# A minibinder against an SH2 domain-containing protein

The target was a eutherian SH2 domain-containing protein, possibly a single domain of it.

Target sequence: QDGSLLGQPWYSGNCDRRAVESALLRLQKDGAYTVRHSSGPQGSQPLTLAVLLRGHVFNVPIRRLDGGRHYALGREGKNHEELFSSVAAMIQHYAKHPLPLVDRHSGGRQLTCLLFPTKP

Starting binder sequence: MATRAEAERRYERFIRRLREADPDYPRVKRLAARAMEVVARRPFDSPEDYEELLRILEAAERELRREAR

This is the structural model for those sequences.
Amino acid sequence: QDGSLLGQPWYSGNCDRRAVESALLRLQKDGAYTVRHSSGPQGSQPLTLAVLLRGHVFNVPIRRLDGGRHYALGREGKNHEELFSSVAAMIQHYAKHPLPLVDRHSGGRQLTCLLFPTKP
Amino acid sequence: MATRAEAERRYERFIRRLREADPDYPRVKRLAARAMEVVARRPFDSPEDYEELLRILEAAERELRREAR
């Protein structure tokens, strides 16, 4: 049951990666975000959180765990990583708590809450 | 004497104000980033953390009021 995704103002469905990135870049609001389907093979990473911050779009995998009972944000390998019962719960958490975003080139860390839901 | 609950409540209120105001004010953005750094500390569990966060939020709220005039 994916009823928690339908109707959410931040769920882009099958909108492709480039279309999502273009829409976020046009918006130019730091903390603008959306959830889209991942472009690669399915399995444990069916969804991607896209976030605009300071002119850059970050694409963060959403992992599905325990047969879909839990979700985790970001790459695997963190001890005590936060687990969520749904993508909606994950979004609500990071609407209040800063999400760390790592620049792949510099390794630098930036923080933002998920501020502006977007449905390109 | 600042508590965690008070600091977090004020932080969440400030985040709601940011969302509603959608400010394009550089000072407010810098102060918001500093507040996020404090609240994201691991651990975030001392009175000094709570007081620092509240000071930043108070400054950020003042800047929001100033820019709205």

All structures were computed, as was every gain or loss of binding; nothing was measured.

## The first helix beside target Pro98

The first mutant gave the binder phenylalanine in place of Tyr11, serine in place of Ala21, asparagine in place of Asp22 and glutamate in place of Ala59. Predicted affinity increased greatly, and all four edits entered the baseline.

On the first helix, Tyr11 had rested against target Pro98. Phe11 also reached target Cys113, a nonpolar patch that may suit a ring without a hydroxyl. In the following loop, Asn22 stayed against target Lys29 and Phe116 but gave up the aspartate's salt bridge to that lysine. Positions 21 and 59 made no lasting contact, while the unedited Arg19 gained a hydrogen bond to the backbone of target Leu114. No single edit could be credited.

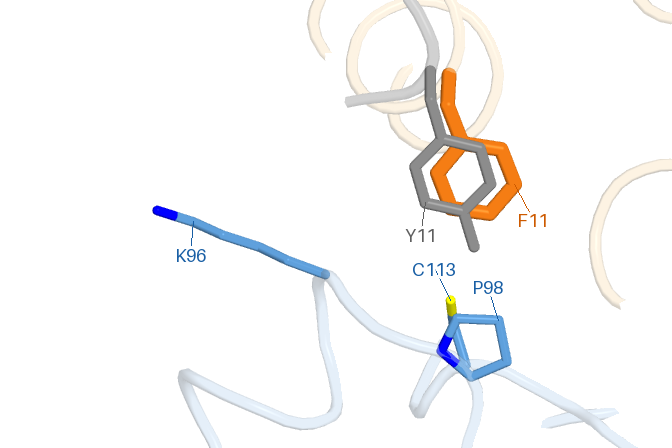
Phenylalanine (orange) in place of Tyr11 (gray), with target Lys96, Pro98 and Cys113 (blue). These views use one predicted model apiece and draw its polar contacts as dashes; a bond that most other predictions lack is treated as absent in the text.

## The second helix along target Leu111

Isoleucine in place of Leu18, glutamine in place of Asn22, tyrosine in place of Glu37 and proline in place of Ala40 were predicted to weaken binding severely. Glu37 and Ala40, on the second helix, had both lain against target Leu111. Proline may have distorted that helix, although the mutant could not be placed reliably on the target.

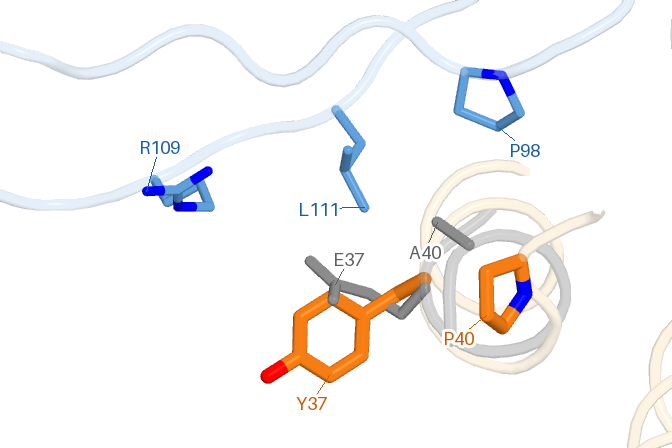
Tyr37 and Pro40 overlaid on the baseline pose, near target Pro98 and Leu111.

Predicted affinity fell steeply with asparagine in place of Leu18, serine in place of Ala33 and alanine in place of Glu37. Leu18 had only grazed target Phe116, as Ala33 had target Arg54. No dependable complex emerged, but alanine offered target Leu111 less surface, and a polar residue at 18 may have loosened the binder's own fold.

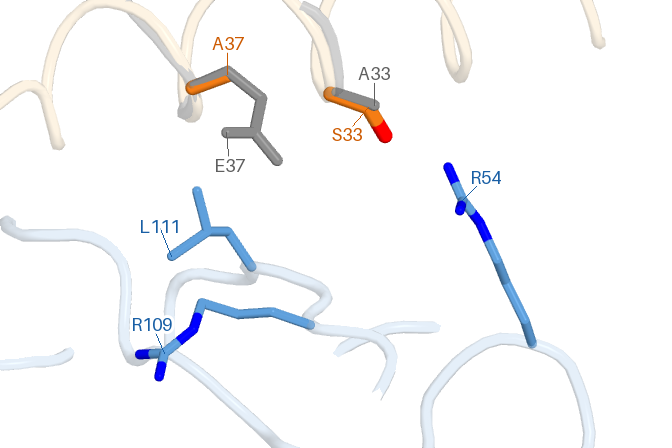
Ala37 and Ser33 overlaid on the baseline pose, near target Arg54 and Leu111.

## The surface around target Cys113 and Leu115

The next mutant carried leucine in place of Glu12, glutamate in place of Ile15, methionine in place of Leu18 and arginine in place of Lys29. It was predicted to bind far more weakly. Ile15 had covered target Cys113 and Leu115, where burying a carboxylate would probably be costly. The new contacts remained uncertain.

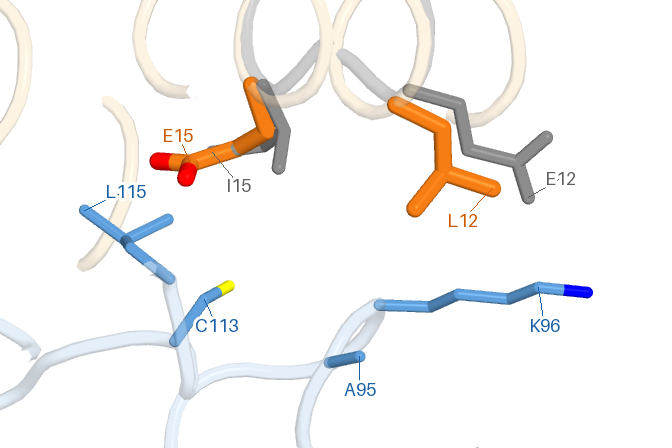
Glu15 and Leu12 overlaid on the baseline pose, near target Lys96, Cys113 and Leu115.

Methionine in place of Phe11, alanine in place of Ile15, lysine in place of Arg19 and glutamate in place of Asn22 were predicted to be very harmful. Arg19 had hydrogen-bonded to the target backbone at Ala95, Leu114 and Leu115. Lysine kept the charge but lacked the broad guanidinium group that can span several carbonyls. That, with less nonpolar bulk at 15, may explain why no convincing arrangement was found.

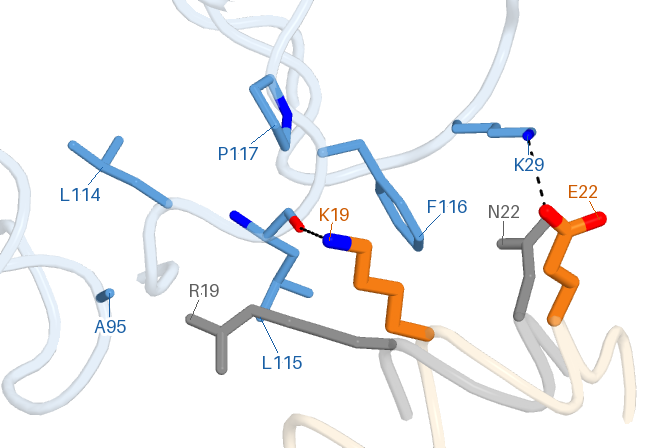
Lys19 and Glu22, with target Lys29, Ala95, Leu114, Leu115 and Phe116.

A large predicted loss followed from leucine in place of Phe11, isoleucine in place of Leu18, glutamine in place of Ala33 and glutamate in place of Met36. From the second helix, Met36 had stretched across target Pro98, Leu111, Thr112 and Cys113. This mostly nonpolar surface seemed a poor home for a charge, though the mutant's position was unresolved.

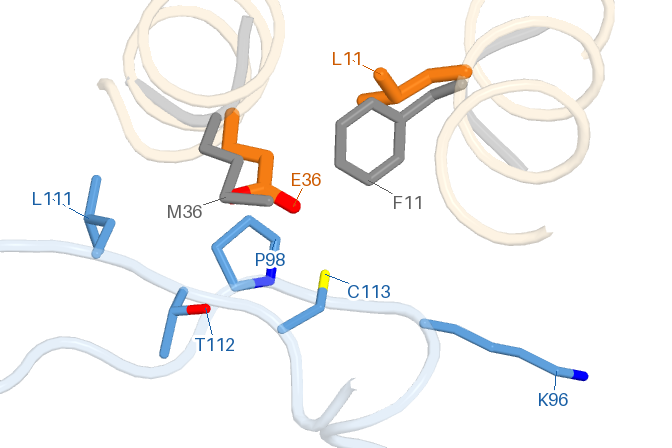
Glu36 and Leu11 overlaid on the baseline pose, near target Pro98, Leu111 and Cys113.

## The flanks at target Leu111 and Phe116

Tyrosine in place of Phe11 and aspartate in place of Asn22, both reversions, came with asparagine in place of Ala40. The set was predicted to impair binding greatly and gave no trustworthy pose. The reversions may have undone the earlier gain, or the larger, polar Asn40 may have fitted poorly against target Leu111.

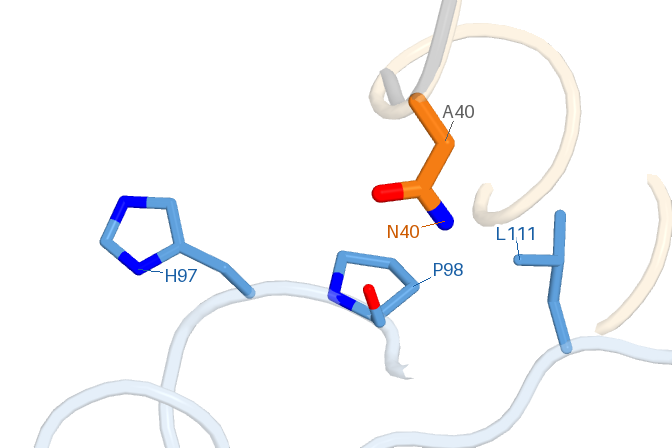
Asn40 overlaid on the baseline pose, near target His97, Pro98 and Leu111.

With phenylalanine in place of Leu18, glycine in place of Asn22, and leucine in place of both Val28 and Val39, predicted affinity decreased sharply. Val39 had touched target Pro98, whereas Val28 had no regular partner on the target. Bulkier residues might have crowded the binder's helices, but without a credible complex the contacts offered no explanation.

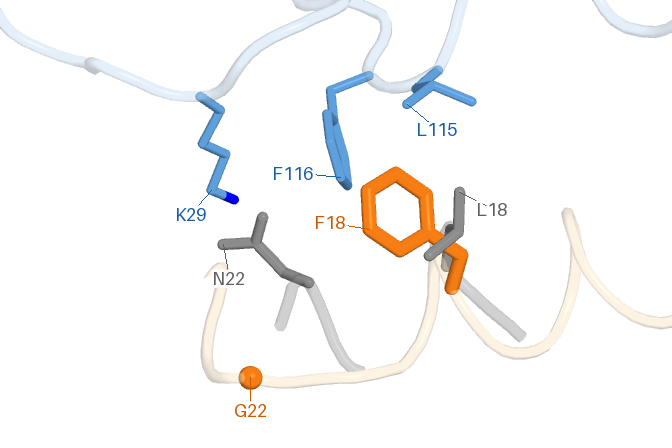
Phe18 and Gly22 overlaid on the baseline pose, near target Lys29 and Phe116.

## The target backbone and the adjoining nonpolar patch

Tryptophan in place of both Arg19 and Glu37, isoleucine in place of Asn22 and tyrosine in place of Val39 were predicted to weaken binding drastically. The binding geometry was left undetermined. An indole could hardly have reproduced arginine's bonds to the target backbone, and large rings may have clashed with target Pro98 and Leu111.

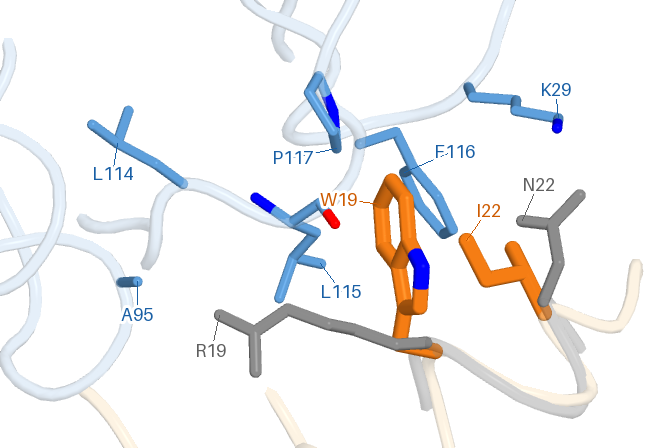
Trp19 and Ile22 overlaid on the baseline pose, near target Lys29, Ala95 and Leu115.

Another mutant combined asparagine in place of Arg19 with arginine in place of both Met36 and Val39. Its predicted affinity was far below the baseline's, and its placement unclear. Asparagine was probably too short to bridge the target backbone, while the new arginines put charge where nonpolar side chains had met target Pro98.

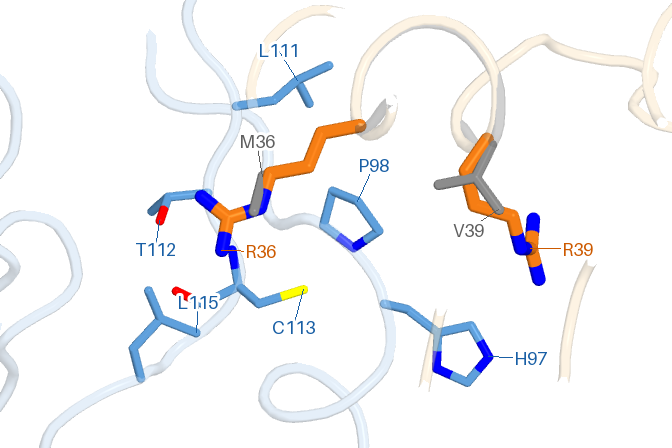
Arg36 and Arg39 overlaid on the baseline pose, near target Pro98, Leu111 and Cys113.

Binding was predicted to suffer badly from methionine in place of Phe11, phenylalanine in place of Leu18, lysine in place of Glu37 and glycine in place of Ala40. No new contacts could be assigned. Plausible costs were the loss of the flat ring against target Pro98 and Cys113, and a more flexible helix beside target Leu111.

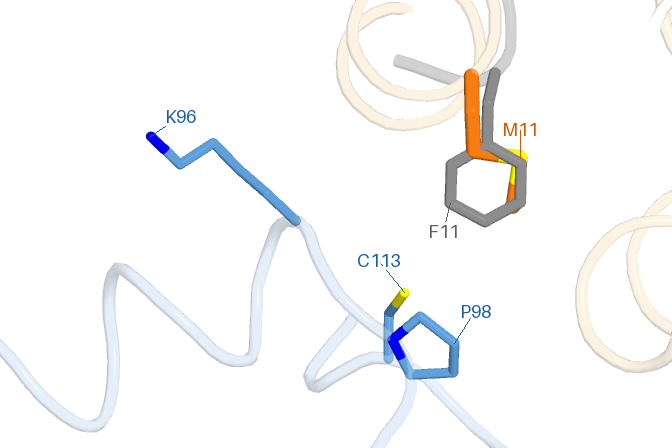
Methionine in place of Phe11, with target Lys96, Pro98 and Cys113.

Arginine in place of Leu18, tyrosine in place of Asn22 and glutamine in place of Glu37 lowered predicted affinity greatly. The old contacts, with target Lys29, Phe116 and Leu111, did not readily explain so large a loss, and no firm model of the new ones was obtained.

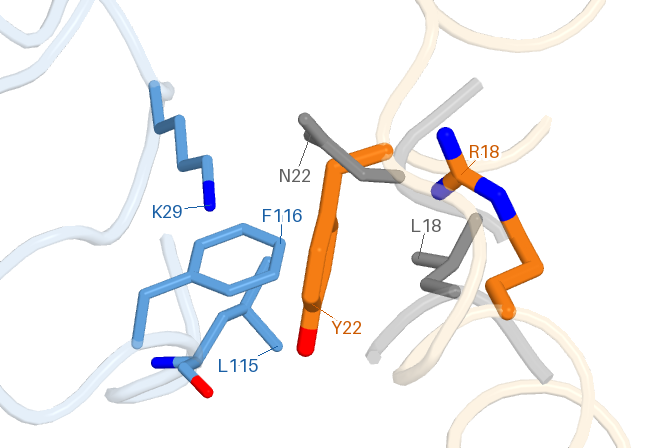
Tyr22 and Arg18 overlaid on the baseline pose, near target Lys29 and Phe116.

Alanine in place of Leu18, methionine in place of both Arg19 and Lys29, and glycine in place of Ala40 were predicted to be highly harmful. The mutant found no well-defined position. Methionine might still have leaned on target Leu115, as Arg19 had, but its side chain could donate no hydrogen bonds.

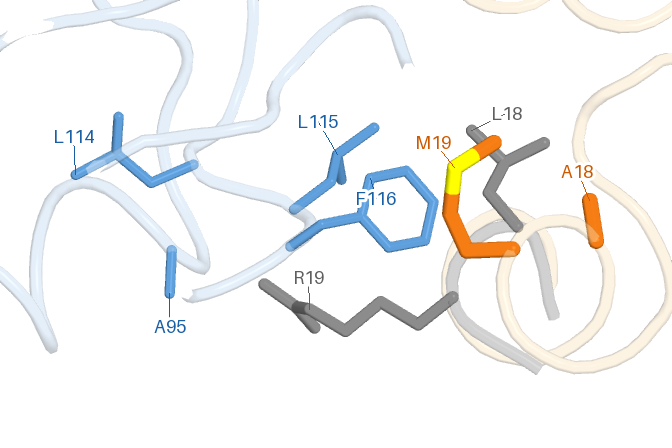
Met19 and Ala18 overlaid on the baseline pose, near target Ala95, Leu115 and Phe116.

Much weaker binding was predicted for valine in place of Ile15, leucine in place of Arg19, tyrosine in place of Glu37 and glutamate in place of Ala40. Although the pose was doubtful, leucine necessarily forfeited arginine's hydrogen bonds, and valine presumably covered less of target Cys113 and Leu115.

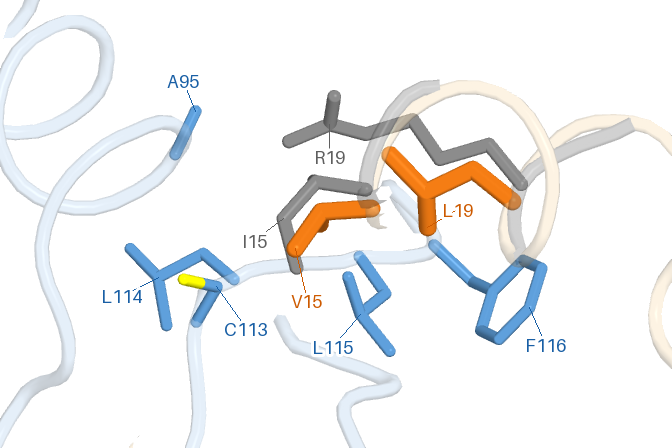
Leu19 and Val15 overlaid on the baseline pose, near target Ala95, Cys113 and Leu115.

Leucine in place of Ile15, valine in place of both Ala33 and Met36, and methionine in place of Glu37 were predicted to impair binding severely. Every new residue was nonpolar, yet no reliable complex resulted, suggesting that shape mattered too. Short, branched valine probably could not match the reach of Met36 from target Pro98 to Thr112.

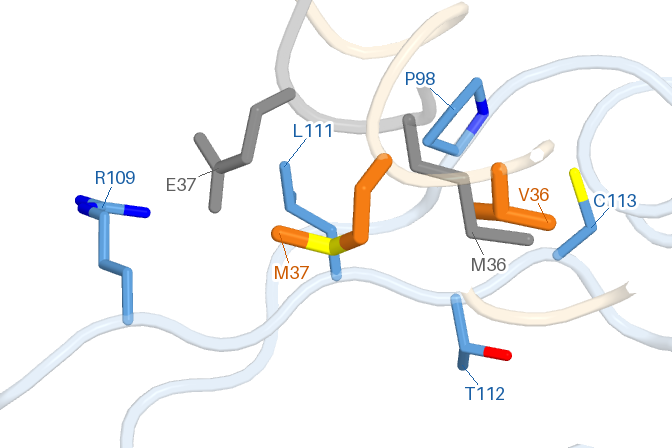
Val36 and Met37, with target Pro98, Leu111, Thr112 and Cys113.

Predicted affinity dropped heavily with glutamine in place of Arg19, tyrosine in place of Asn22, phenylalanine in place of Met36 and aspartate in place of Ala40. The interface could not be modelled with confidence. Glutamine likely spanned less of the target backbone, and a rigid ring may have followed the surface around target Cys113 less well than methionine.

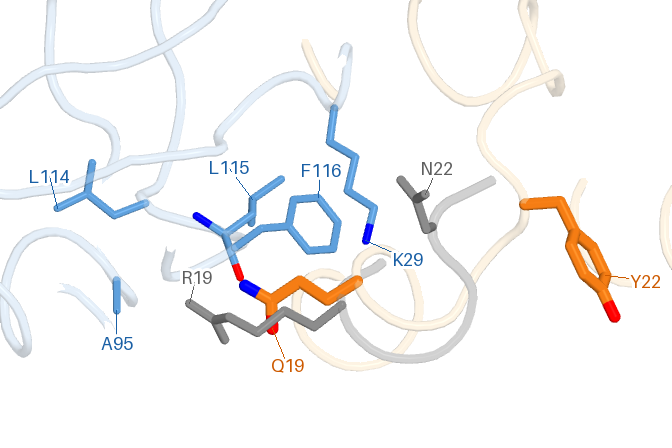
Gln19 and Tyr22 overlaid on the baseline pose, near target Lys29, Ala95 and Leu115.

## The loop facing target Lys29 and Asp30

Arginine in place of Glu12, glycine in place of Asn22 and glutamine in place of Asp24 were predicted to strengthen binding, and this mutant became the baseline.

Asp24 had made no persistent contact, but Gln24 lay against target Lys29 and Asp30 and hydrogen-bonded to the latter's backbone. A longer, neutral amide plausibly approached that acidic residue more easily. Arg12 settled against target Lys96, which Glu12 had merely brushed, perhaps through their hydrocarbon stems, since both were positive. Gly22 lost target Phe116 and only skimmed target Lys29, so the contacts of Asn22 appeared dispensable here. The edits' separate contributions were unknown.

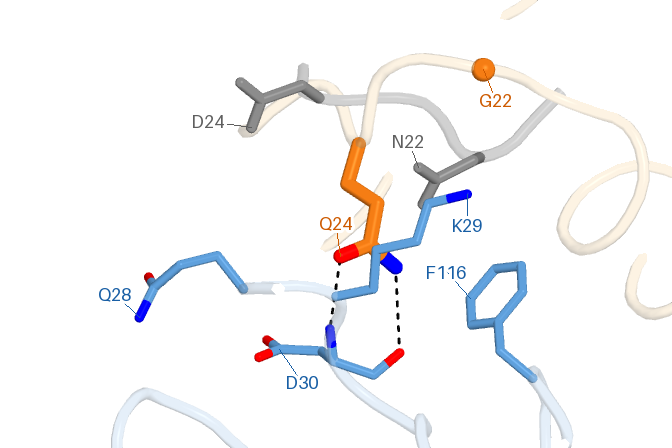
Gln24 and Gly22, with target Gln28, Lys29, Asp30 and Phe116.

Aspartate in place of Gln24, serine in place of Glu37 and glycine in place of Ala40 were predicted to weaken binding. Asp24 kept the backbone hydrogen bond but brought its negative charge close to target Asp30. Ser37 let go of target Leu111, and Gly40 scarcely reached target Pro98 and Leu111, where alanine had nestled. Repulsion and lost packing apparently outweighed a new backbone hydrogen bond from Gly22 to target Lys29 and a new contact between Met36 and target Leu115.

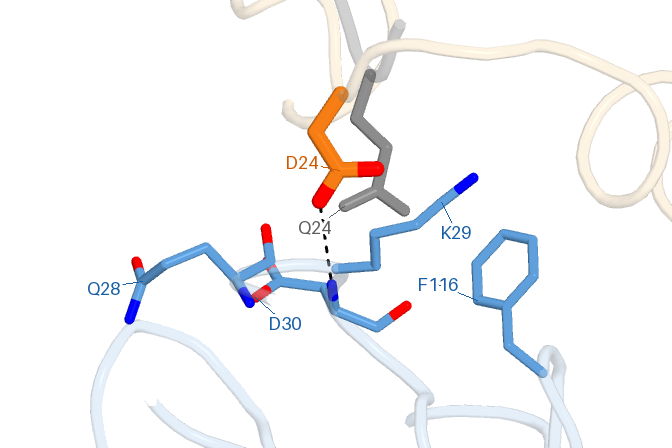
Aspartate in place of Gln24, with target Lys29 and Asp30.

With serine in place of Gln24 and leucine in place of each of Lys29, Ala33 and Val39, predicted affinity decreased greatly. Target Asp30 lost both its hydrogen bond with Gln24 and its salt bridge with binder Lys29. On the first helix, Phe11, Arg12 and Ile15 parted from target Pro98, Lys96 and Cys113, respectively.

Leu39 still met target Pro98, and the gains included Leu29 against target Phe116 and Leu33 against target Leu53 and Thr112. This added nonpolar contact did not compensate, perhaps because the extra bulk shifted the binder.

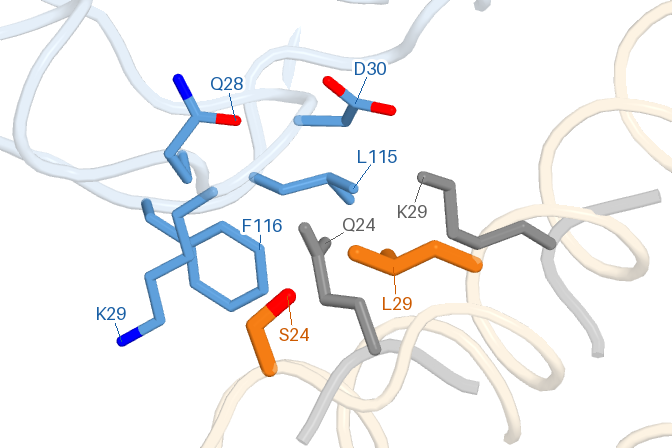
Ser24 and Leu29, with target Lys29, Asp30 and Phe116.

## The interface as a whole

The best design carried Phe11, Arg12, Ser21, Gly22, Gln24 and Glu59, and was predicted to bind far more strongly than the starting binder.

Final sequence: MATRAEAERRFRRFIRRLRESGPQYPRVKRLAARAMEVVARRPFDSPEDYEELLRILEEAERELRREAR

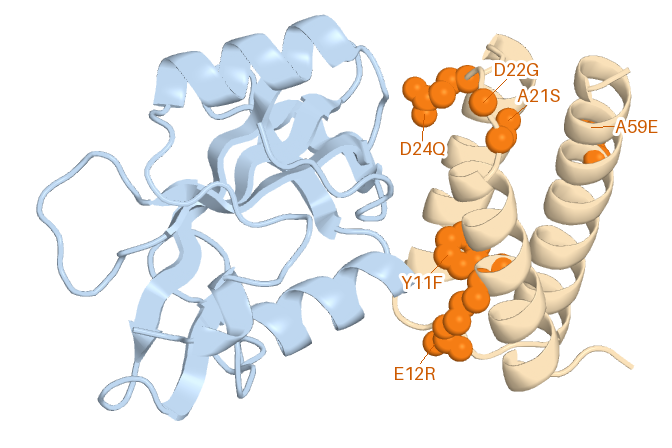
The final complex, with the target pale blue, the binder pale orange and side chains changed from the start as orange spheres.

Because edits always came in groups, the preferences of single positions remained inferences. The predictions favored a closely fitted nonpolar center over target Pro98, Leu111, Cys113 and Leu115. The binder supplied it with an aromatic ring at 11, isoleucine at 15, flexible methionine at 36, and compact valine and alanine at 39 and 40, with Glu37 long enough to lie along target Leu111.

Around that center they favored arginine at 19 to bond with the target backbone, a neutral amide at 24 and lysine at 29 to engage target Asp30, and possibly arginine at 12 beside target Lys96. Position 22 could do without a side chain. They disfavored mutants that replaced Arg19, put charge at 15, 36 or 39, returned an acid to 24, set proline or glycine at 40, or traded the polar contacts with target Asp30 for nonpolar bulk.